Designing a nanobody against a MarR family regulator

The target was a MarR family transcriptional regulator from Bradyrhizobium.

Target sequence: MRAEHRLIFLLTVAYRRLQRAVEQETAAHDLTSAQAGVLFFLGRNDGALIGDVSQAVDIVPSAMSGLADRMERAGLVKRRRDGEDGRSQRLHLTAAGQELGKRAATRTRAINNRLMDGFSEAEIDVVSRWLTSLQEKFPKDKDG

Starting nanobody: EVQLVESGGGLVQAGGSLRLSCVASGITLSSKIMAWYRQPPGNERDWVATIQRDLIIYADSVKGRFTVSRDNAKNTLYLQMNSLEPEDTATYYCWDFRNDIWGQGTLVTVSS

Here is the predicted structure of the unmutated complex.
């Protein structure tokens, strides 16, 4: 019971403080957190379907379309039609998007290193598994 | 409040050079993602280059011929265009990524 209440409160406070720190770092690259998230996700998943990118950065499909348009106009990503039906679109990083994503990731990596400081890899593995499991326990609503 | 003003366009013969300027007000350019675009007559706008800090990426069609630079003291973005070809004829725009603001454009005409 007591640990249960502390976990909800601890997560809420930690999220707010971490979000603020991440926003400060991404602003140095003239990116929103969502735009940086798109670059990070595509860095590991180049050519992903736009719907998968939308889900990964946790934004609704209508907002994703406008975000992709803006990033494509900046020369950071390119859209390509997927398969024969042409209804699905994939996003690919350009050289500019890849490089800007690498620079933004370096700052995010520094934040991650601070998060892990003072803990063993085994302890971080447990925390990582637990945080990942929360996505299954509290899935996204059917709107997206 | 954010305003971008391009200048430096004109008529030049093939093989010539021009330097375009984009003067910004209402923002400070030093860390902003900025881009140069061009719109050939009767065509859509084409990406030319993107700059953020010391990161500069060019379209394949202009690599080696065009150079982007920034003067932070003058809050001005430059596009140095060398070895100009007739297909470089276009109205050139600077673009502020964050605010989605375009300048009015400056016309470059390259004659053969």
């Amino acid at each position: 019971m007591r640990a249960e209440h502390r976990l909800i409160f601890l997560l809420t406070v930690a999220y707010r403080r971490l979000q603020r720190a991440v926003e400060q770092e991404t602003a140095a690259h003239d990116l929103t957190s969502a735009q940086a998230g798109v670059l990070f996700f595509l860095g590991r998943n180049d050519g992903a379907l736009i719907g998968d990118v939308s889900q990964a950065v946790d934004i609704v499909p209508s907002a994703m379309s406008g975000l992709a348009d803006r990033m494509e106009r900046a020369g950071l990503v390119k859209r390509r039609r997927d398969g024969e039906d042409g209804r699905s679109q994939r996003l690919h990083l350009t050289a500019a998007g890849q490089e800007l994503g690498k620079r933004a990731a370096t700052r995010t990596r520094a934040i991650n290193n601070r998060l892990m400081d003072g803990f063993s890899e085994a302890e971080i593995d447990v925390v990582s598994r637990w945080l990942t499991s929360l996505q299954e326990k509290f899935p996204k609503d059917k709107d997206g | 409040e954010v305003q971008l003003v391009e200048s430096g366009g004109g008529l030049v013969q093939a093989g010539g050079s021009l330097r375009l300027s984009c003067v910004a007000s209402g923002i400070t350019l030093s860390s902003k993602i900025m881009a140069w675009y061009r719109q050939p007559p009767g065509n859509e706008r084409d990406w030319v280059a993107t700059i953020q800090r010391d990161l500069i990426i060019y379209a394949d069609s202009v690599k080696g011929r065009f150079t982007v630079s920034r003067d932070n003291a003058k809050n001005t973005l430059y596009l140095q265009m060398n070895s100009l070809e007739p297909e470089d004829t276009a109205t050139y725009y600077c673009w502020d990524f964050r605010n989605d603001i375009w300048g009015q454009g400056t016309l470059v005409t390259v004659s053969s």

The site spanned the target's A27 to L31, Q35, the helix and loop from R70 to L76, and a helical face from A96 to R103. Both chains are numbered sequentially, without an antibody numbering scheme. Every structure and outcome here was computed, and no binding was measured. Edited positions always belong to the binder, and the residues they touch belong to the target.

Design 1. The edit D100→R replaced a CDR3 aspartate that lay against the target's R70 and formed a salt bridge with R73. It was predicted to be damaging. No reliable pose emerged, probably because a positive charge now faced two arginines.

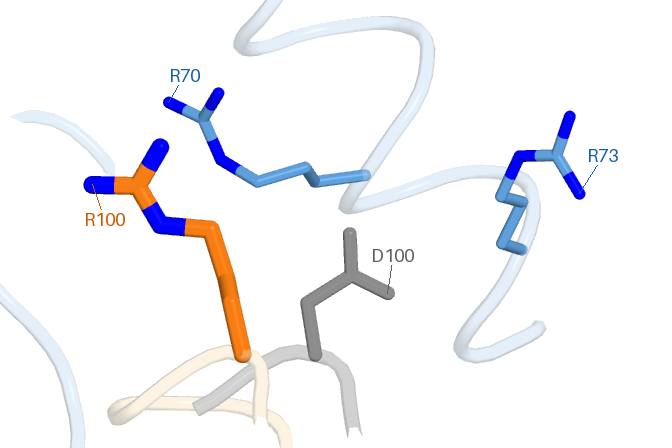
D100→R near the target's R70 and R73, with the old side chain gray, the new one orange and target residues blue. Each close-up shows one of several predicted models, with close polar atoms joined by dashes; the text follows the consensus of the predictions, so the two can differ.

Design 2. Three edits came together: S31→N, Q52→H and R53→Q. S31 had grazed the target's A28 and D30, Q52 had rested on H29, and R53 had hydrogen-bonded to the A28 backbone. The set was predicted to be advantageous and became the working design. H52 kept the packing on H29 and added a hydrogen bond to it, while N31 and Q53 made only glancing contacts. That bond may have helped, but no edit was tested alone.

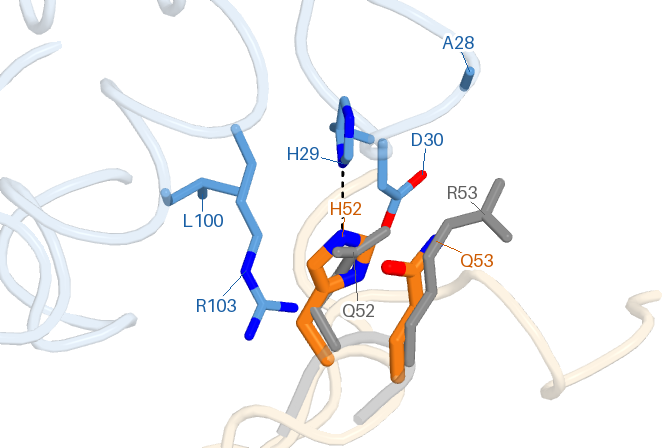
Q52→H and R53→Q beside the target's A28, H29, D30 and R103.

Design 3. I57→V shortened a CDR2 side chain that sat against the target's A96. Predicted to be advantageous, it was carried forward. Valine still reached A96, and the binder's F97 gained contact with the target's L31. The smaller residue perhaps let the binder settle differently.

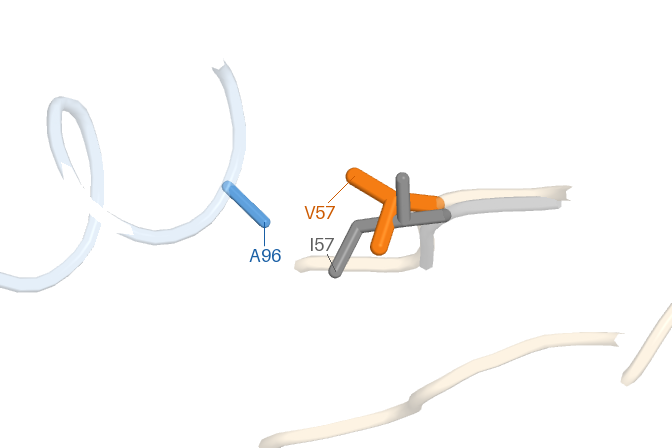
I57→V beside the target's A96.

Design 4. S30→E added a negative charge in CDR1, where serine had no consistent target contact. The edit was predicted to be tolerated, with essentially no change, and was not kept. Glutamate found no steady partner either.

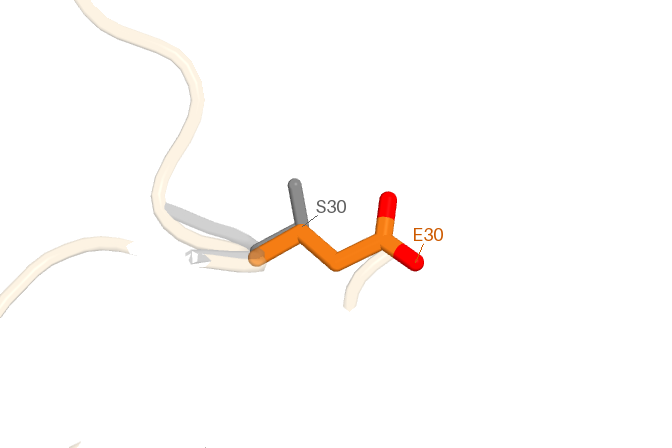
S30→E, with no target residue near enough to draw.

Design 5. F97→Y added a hydroxyl to a CDR3 ring that nestled among the target's L31, Q35, R70, M71 and A74. The residue's backbone also hydrogen-bonded to R70. This edit was predicted to be damaging. Tyrosine gained a hydrogen bond to Q35 but lost the packing on L31. The new bond may not have repaid the cost of fitting a polar group into a partly hydrophobic pocket.

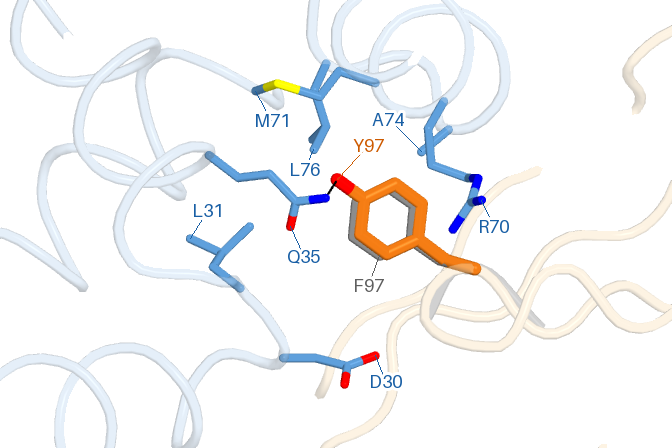
F97→Y among the target's L31, Q35, R70, M71 and A74.

Design 6. K32→N replaced a lysine paired with the target's D30, and F97→W enlarged the ring in the pocket by L31 and M71. Together they were predicted to be severely damaging, and the complex could not be modelled with confidence. A lost salt bridge, a crowded pocket or both could have been responsible.

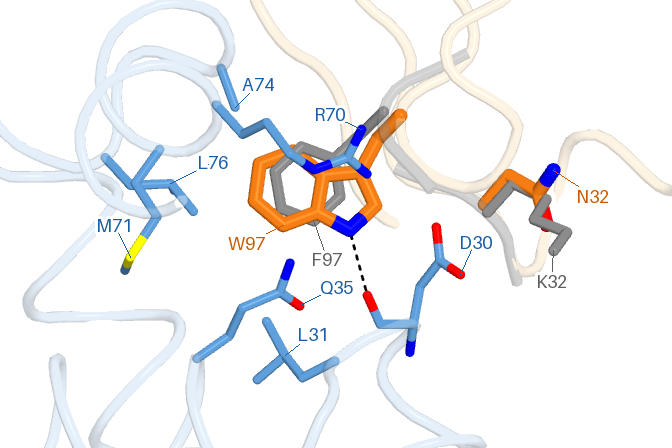
F97→W and K32→N near the target's D30, L31, Q35 and R70.

Design 7. The edits were L55→E, V57→P and D100→T. L55 had leaned on the target's E99, V57 had touched A96, and D100 had formed salt bridges with R70 and R73. The trio was predicted to be highly damaging and gave no dependable pose. Repulsion from E99, a backbone constrained by proline and the missing salt bridges were all plausible causes.

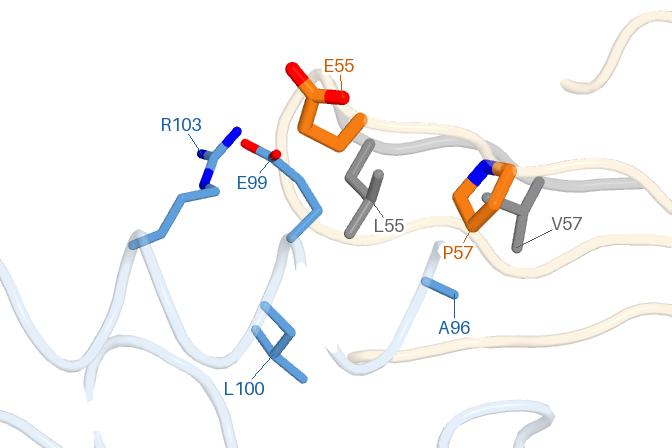
L55→E and V57→P facing the target's A96, E99, L100 and R103.

Design 8. T50→V exchanged a CDR2 threonine, hydrogen-bonded to the backbone of the target's A74, for a residue of nearly the same shape. That single edit was predicted to be severely damaging, leaving the binder without a convincing placement. Valine has a methyl where threonine has a hydroxyl, so the hydrogen bond was probably what mattered.

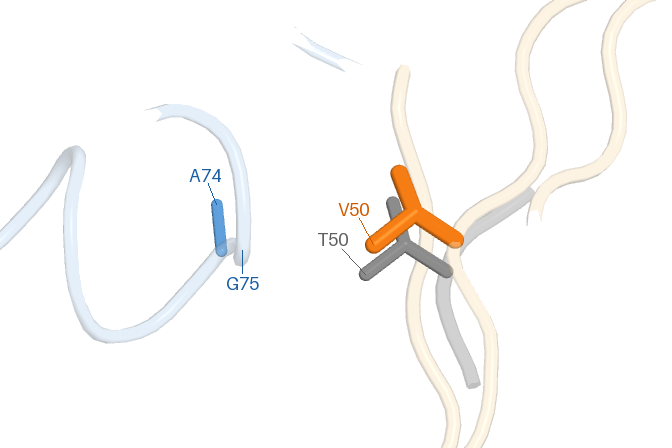
T50→V beside the target's A74 and G75.

Design 9. L55→V, F97→W and R98→K altered the leucine against the target's E99, the ring in the pocket, and an arginine that paired with D30 and hydrogen-bonded through its backbone to R70. The combination was predicted to be very damaging, with no trustworthy pose. Tryptophan again came under suspicion for its bulk, though it was never tried alone.

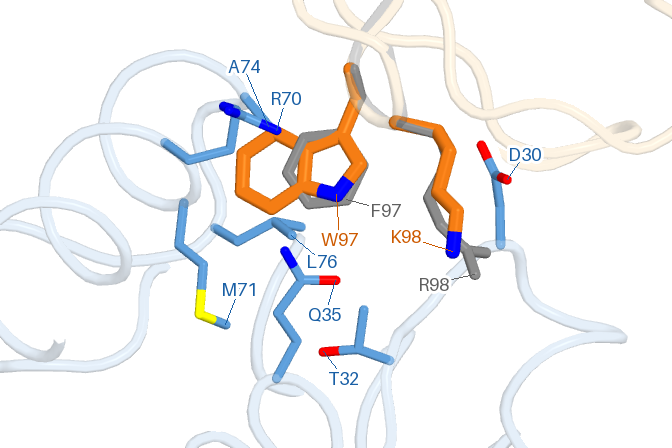
F97→W and R98→K, laid onto the earlier design's pose, near the target's D30, Q35, R70 and A74.

Design 10. H52→Y and W95→A changed the histidine bonded to the target's H29 and a tryptophan lying across R70, R73 and A74. The pair was predicted to be damaging. Y52 packed on H29 and L100, with its hydrogen bond now going to the A28 backbone, while the binder's A95 made no lasting contact. Among other shifts, R98 lost its salt bridge with D30, and F97 traded the target's L31 for L76. Removing the broad tryptophan surface was a likely cost, although tyrosine may have contributed.

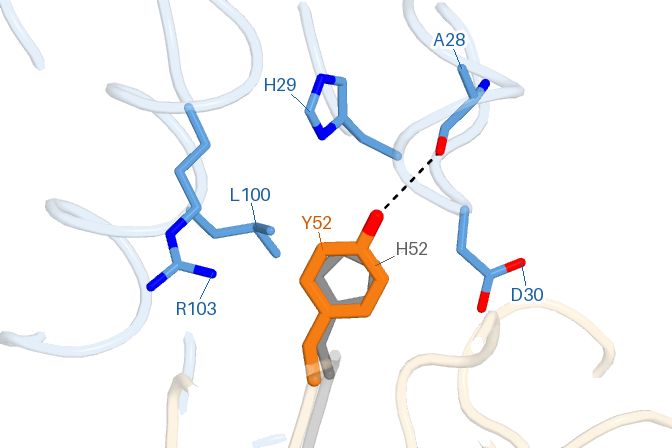
H52→Y near the target's A28, H29, D30 and L100.

Design 11. N31→I replaced a residue that brushed the target's A28 and D30, and T50→P replaced the threonine bonded to the A74 backbone. The result was predicted to be severely damaging, and no credible complex formed in the model. Proline, like valine, lacks a hydroxyl, which fitted the earlier inference without clearing the edit at 31.

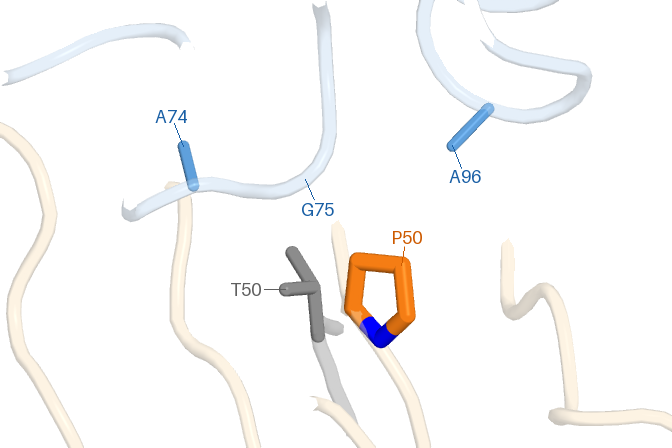
T50→P near the target's A74, G75 and A96.

Design 12. K32→N, W95→I and D100→E changed the lysine paired with the target's D30, the tryptophan over R70, R73 and A74, and the aspartate bridging both arginines. This set was predicted to be highly damaging. The pose was too uncertain to read, but losing both a positive charge and an aromatic face may have been too much. Whether glutamate alone would serve at 100 remained open.

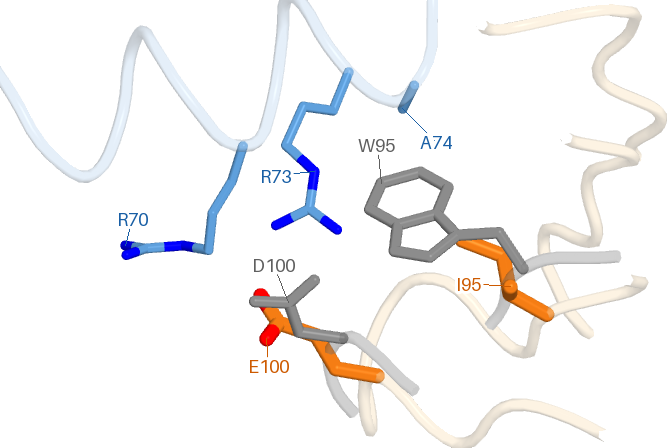
D100→E and W95→I beside the target's R70, R73 and A74.

Design 13. L55→Y put a ring where leucine had met the target's E99, and F97→M put a flexible chain where phenylalanine had filled the pocket. The two were predicted to be very damaging and yielded no reliable placement. Methionine may have filled the pocket poorly, or tyrosine may have been too large.

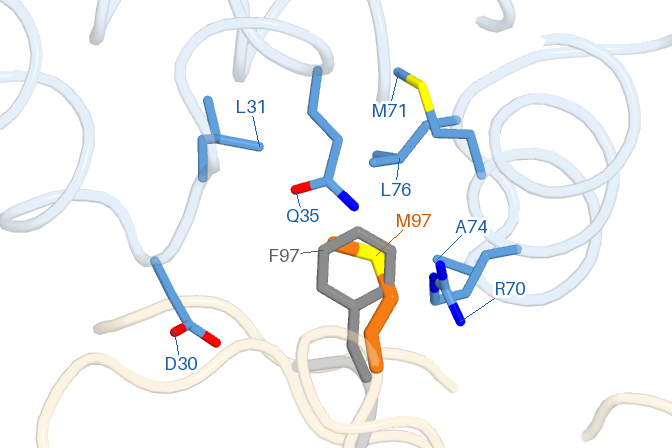
F97→M among the target's L31, Q35, R70, M71 and A74.

Design 14. The edits N31→L, F97→I and R98→S replaced a light contact with the target's A28 and D30, the pocket ring, and the arginine paired with D30. They were predicted to be severely damaging, again without a dependable pose. Giving up ring packing and a salt bridge at adjacent positions was a plausible explanation.

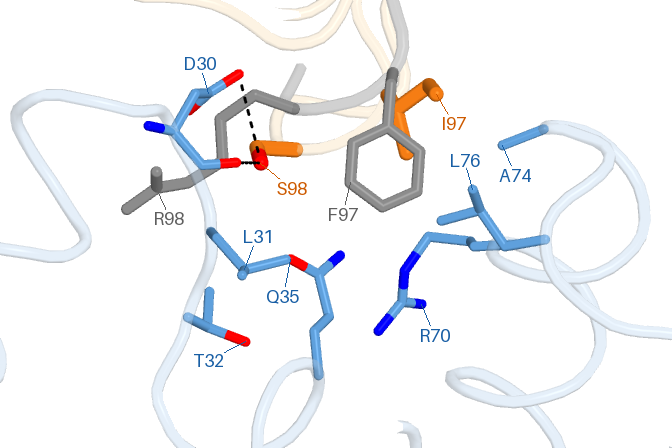
F97→I and R98→S near the target's D30, L31, Q35 and R70.

Design 15. M34→I changed a CDR1 residue with no steady target contact, and V57→A trimmed the side chain resting on the target's A96. The pair was predicted to be advantageous and became the working design. I34 also stayed clear of the target, and A57 only skimmed A96. The contacts did not explain the gain.

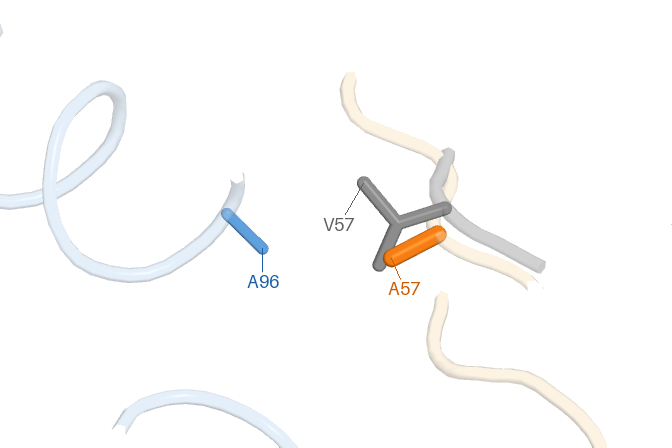
V57→A beside the target's A96.

Design 16. T50→G removed the side chain that packed on the target's A74 and hydrogen-bonded to its backbone. The edit was predicted to be severely damaging. Glycine made no consistent contact, and the binder's H52 shifted its hydrogen bond from the side chain of H29 to its backbone. New contacts from L55 to R103 and from R98 to R70 evidently did not compensate. All three replacements at 50 lacked a hydroxyl, which supported a role for that group.

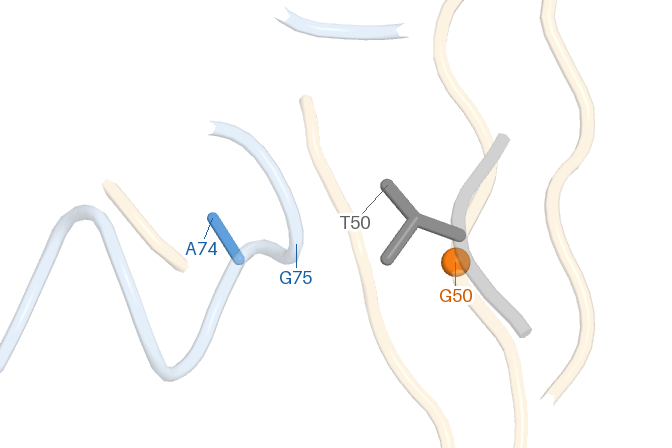
T50→G beside the target's A74 and G75.

The best overall was design 15, carrying S31→N, M34→I, Q52→H, R53→Q and I57→A. It was predicted to be far better than the starting nanobody, and its interface was modelled with confidence.

Final nanobody: EVQLVESGGGLVQAGGSLRLSCVASGITLSNKIIAWYRQPPGNERDWVATIHQDLIAYADSVKGRFTVSRDNAKNTLYLQMNSLEPEDTATYYCWDFRNDIWGQGTLVTVSS

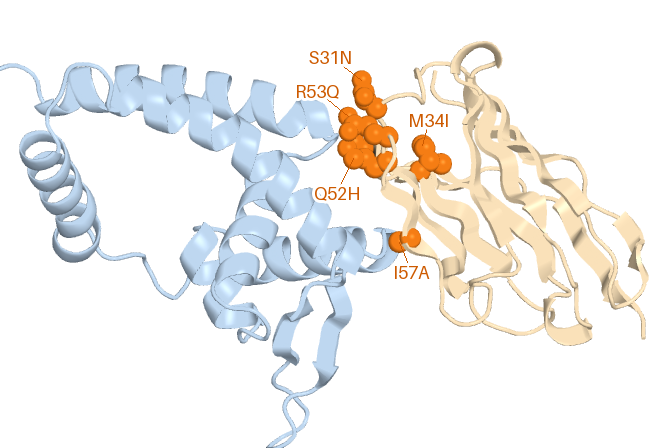
The final complex, with the target pale blue, the binder pale orange and side chains that differ from the start as orange spheres.

For this target, the predictions favored threonine at binder position 50 for its hydrogen bond to the A74 backbone, phenylalanine at 97 for the pocket by L31 and Q35, and aspartate at 100 opposite R70 and R73. With evidence only from combined edits, they also favored positive K32 and R98 around the target's D30, a broad W95 over R70 to A74, H52 against H29, and L55 against the helix bearing E99. A small residue suited position 57. The binder's I33, Y37, W47 and D54 contacted D30, R73, G75 and R103 respectively, but were never varied. The predictions argued against removing the hydroxyl at 50, adding one at 97, or placing a positive charge at 100.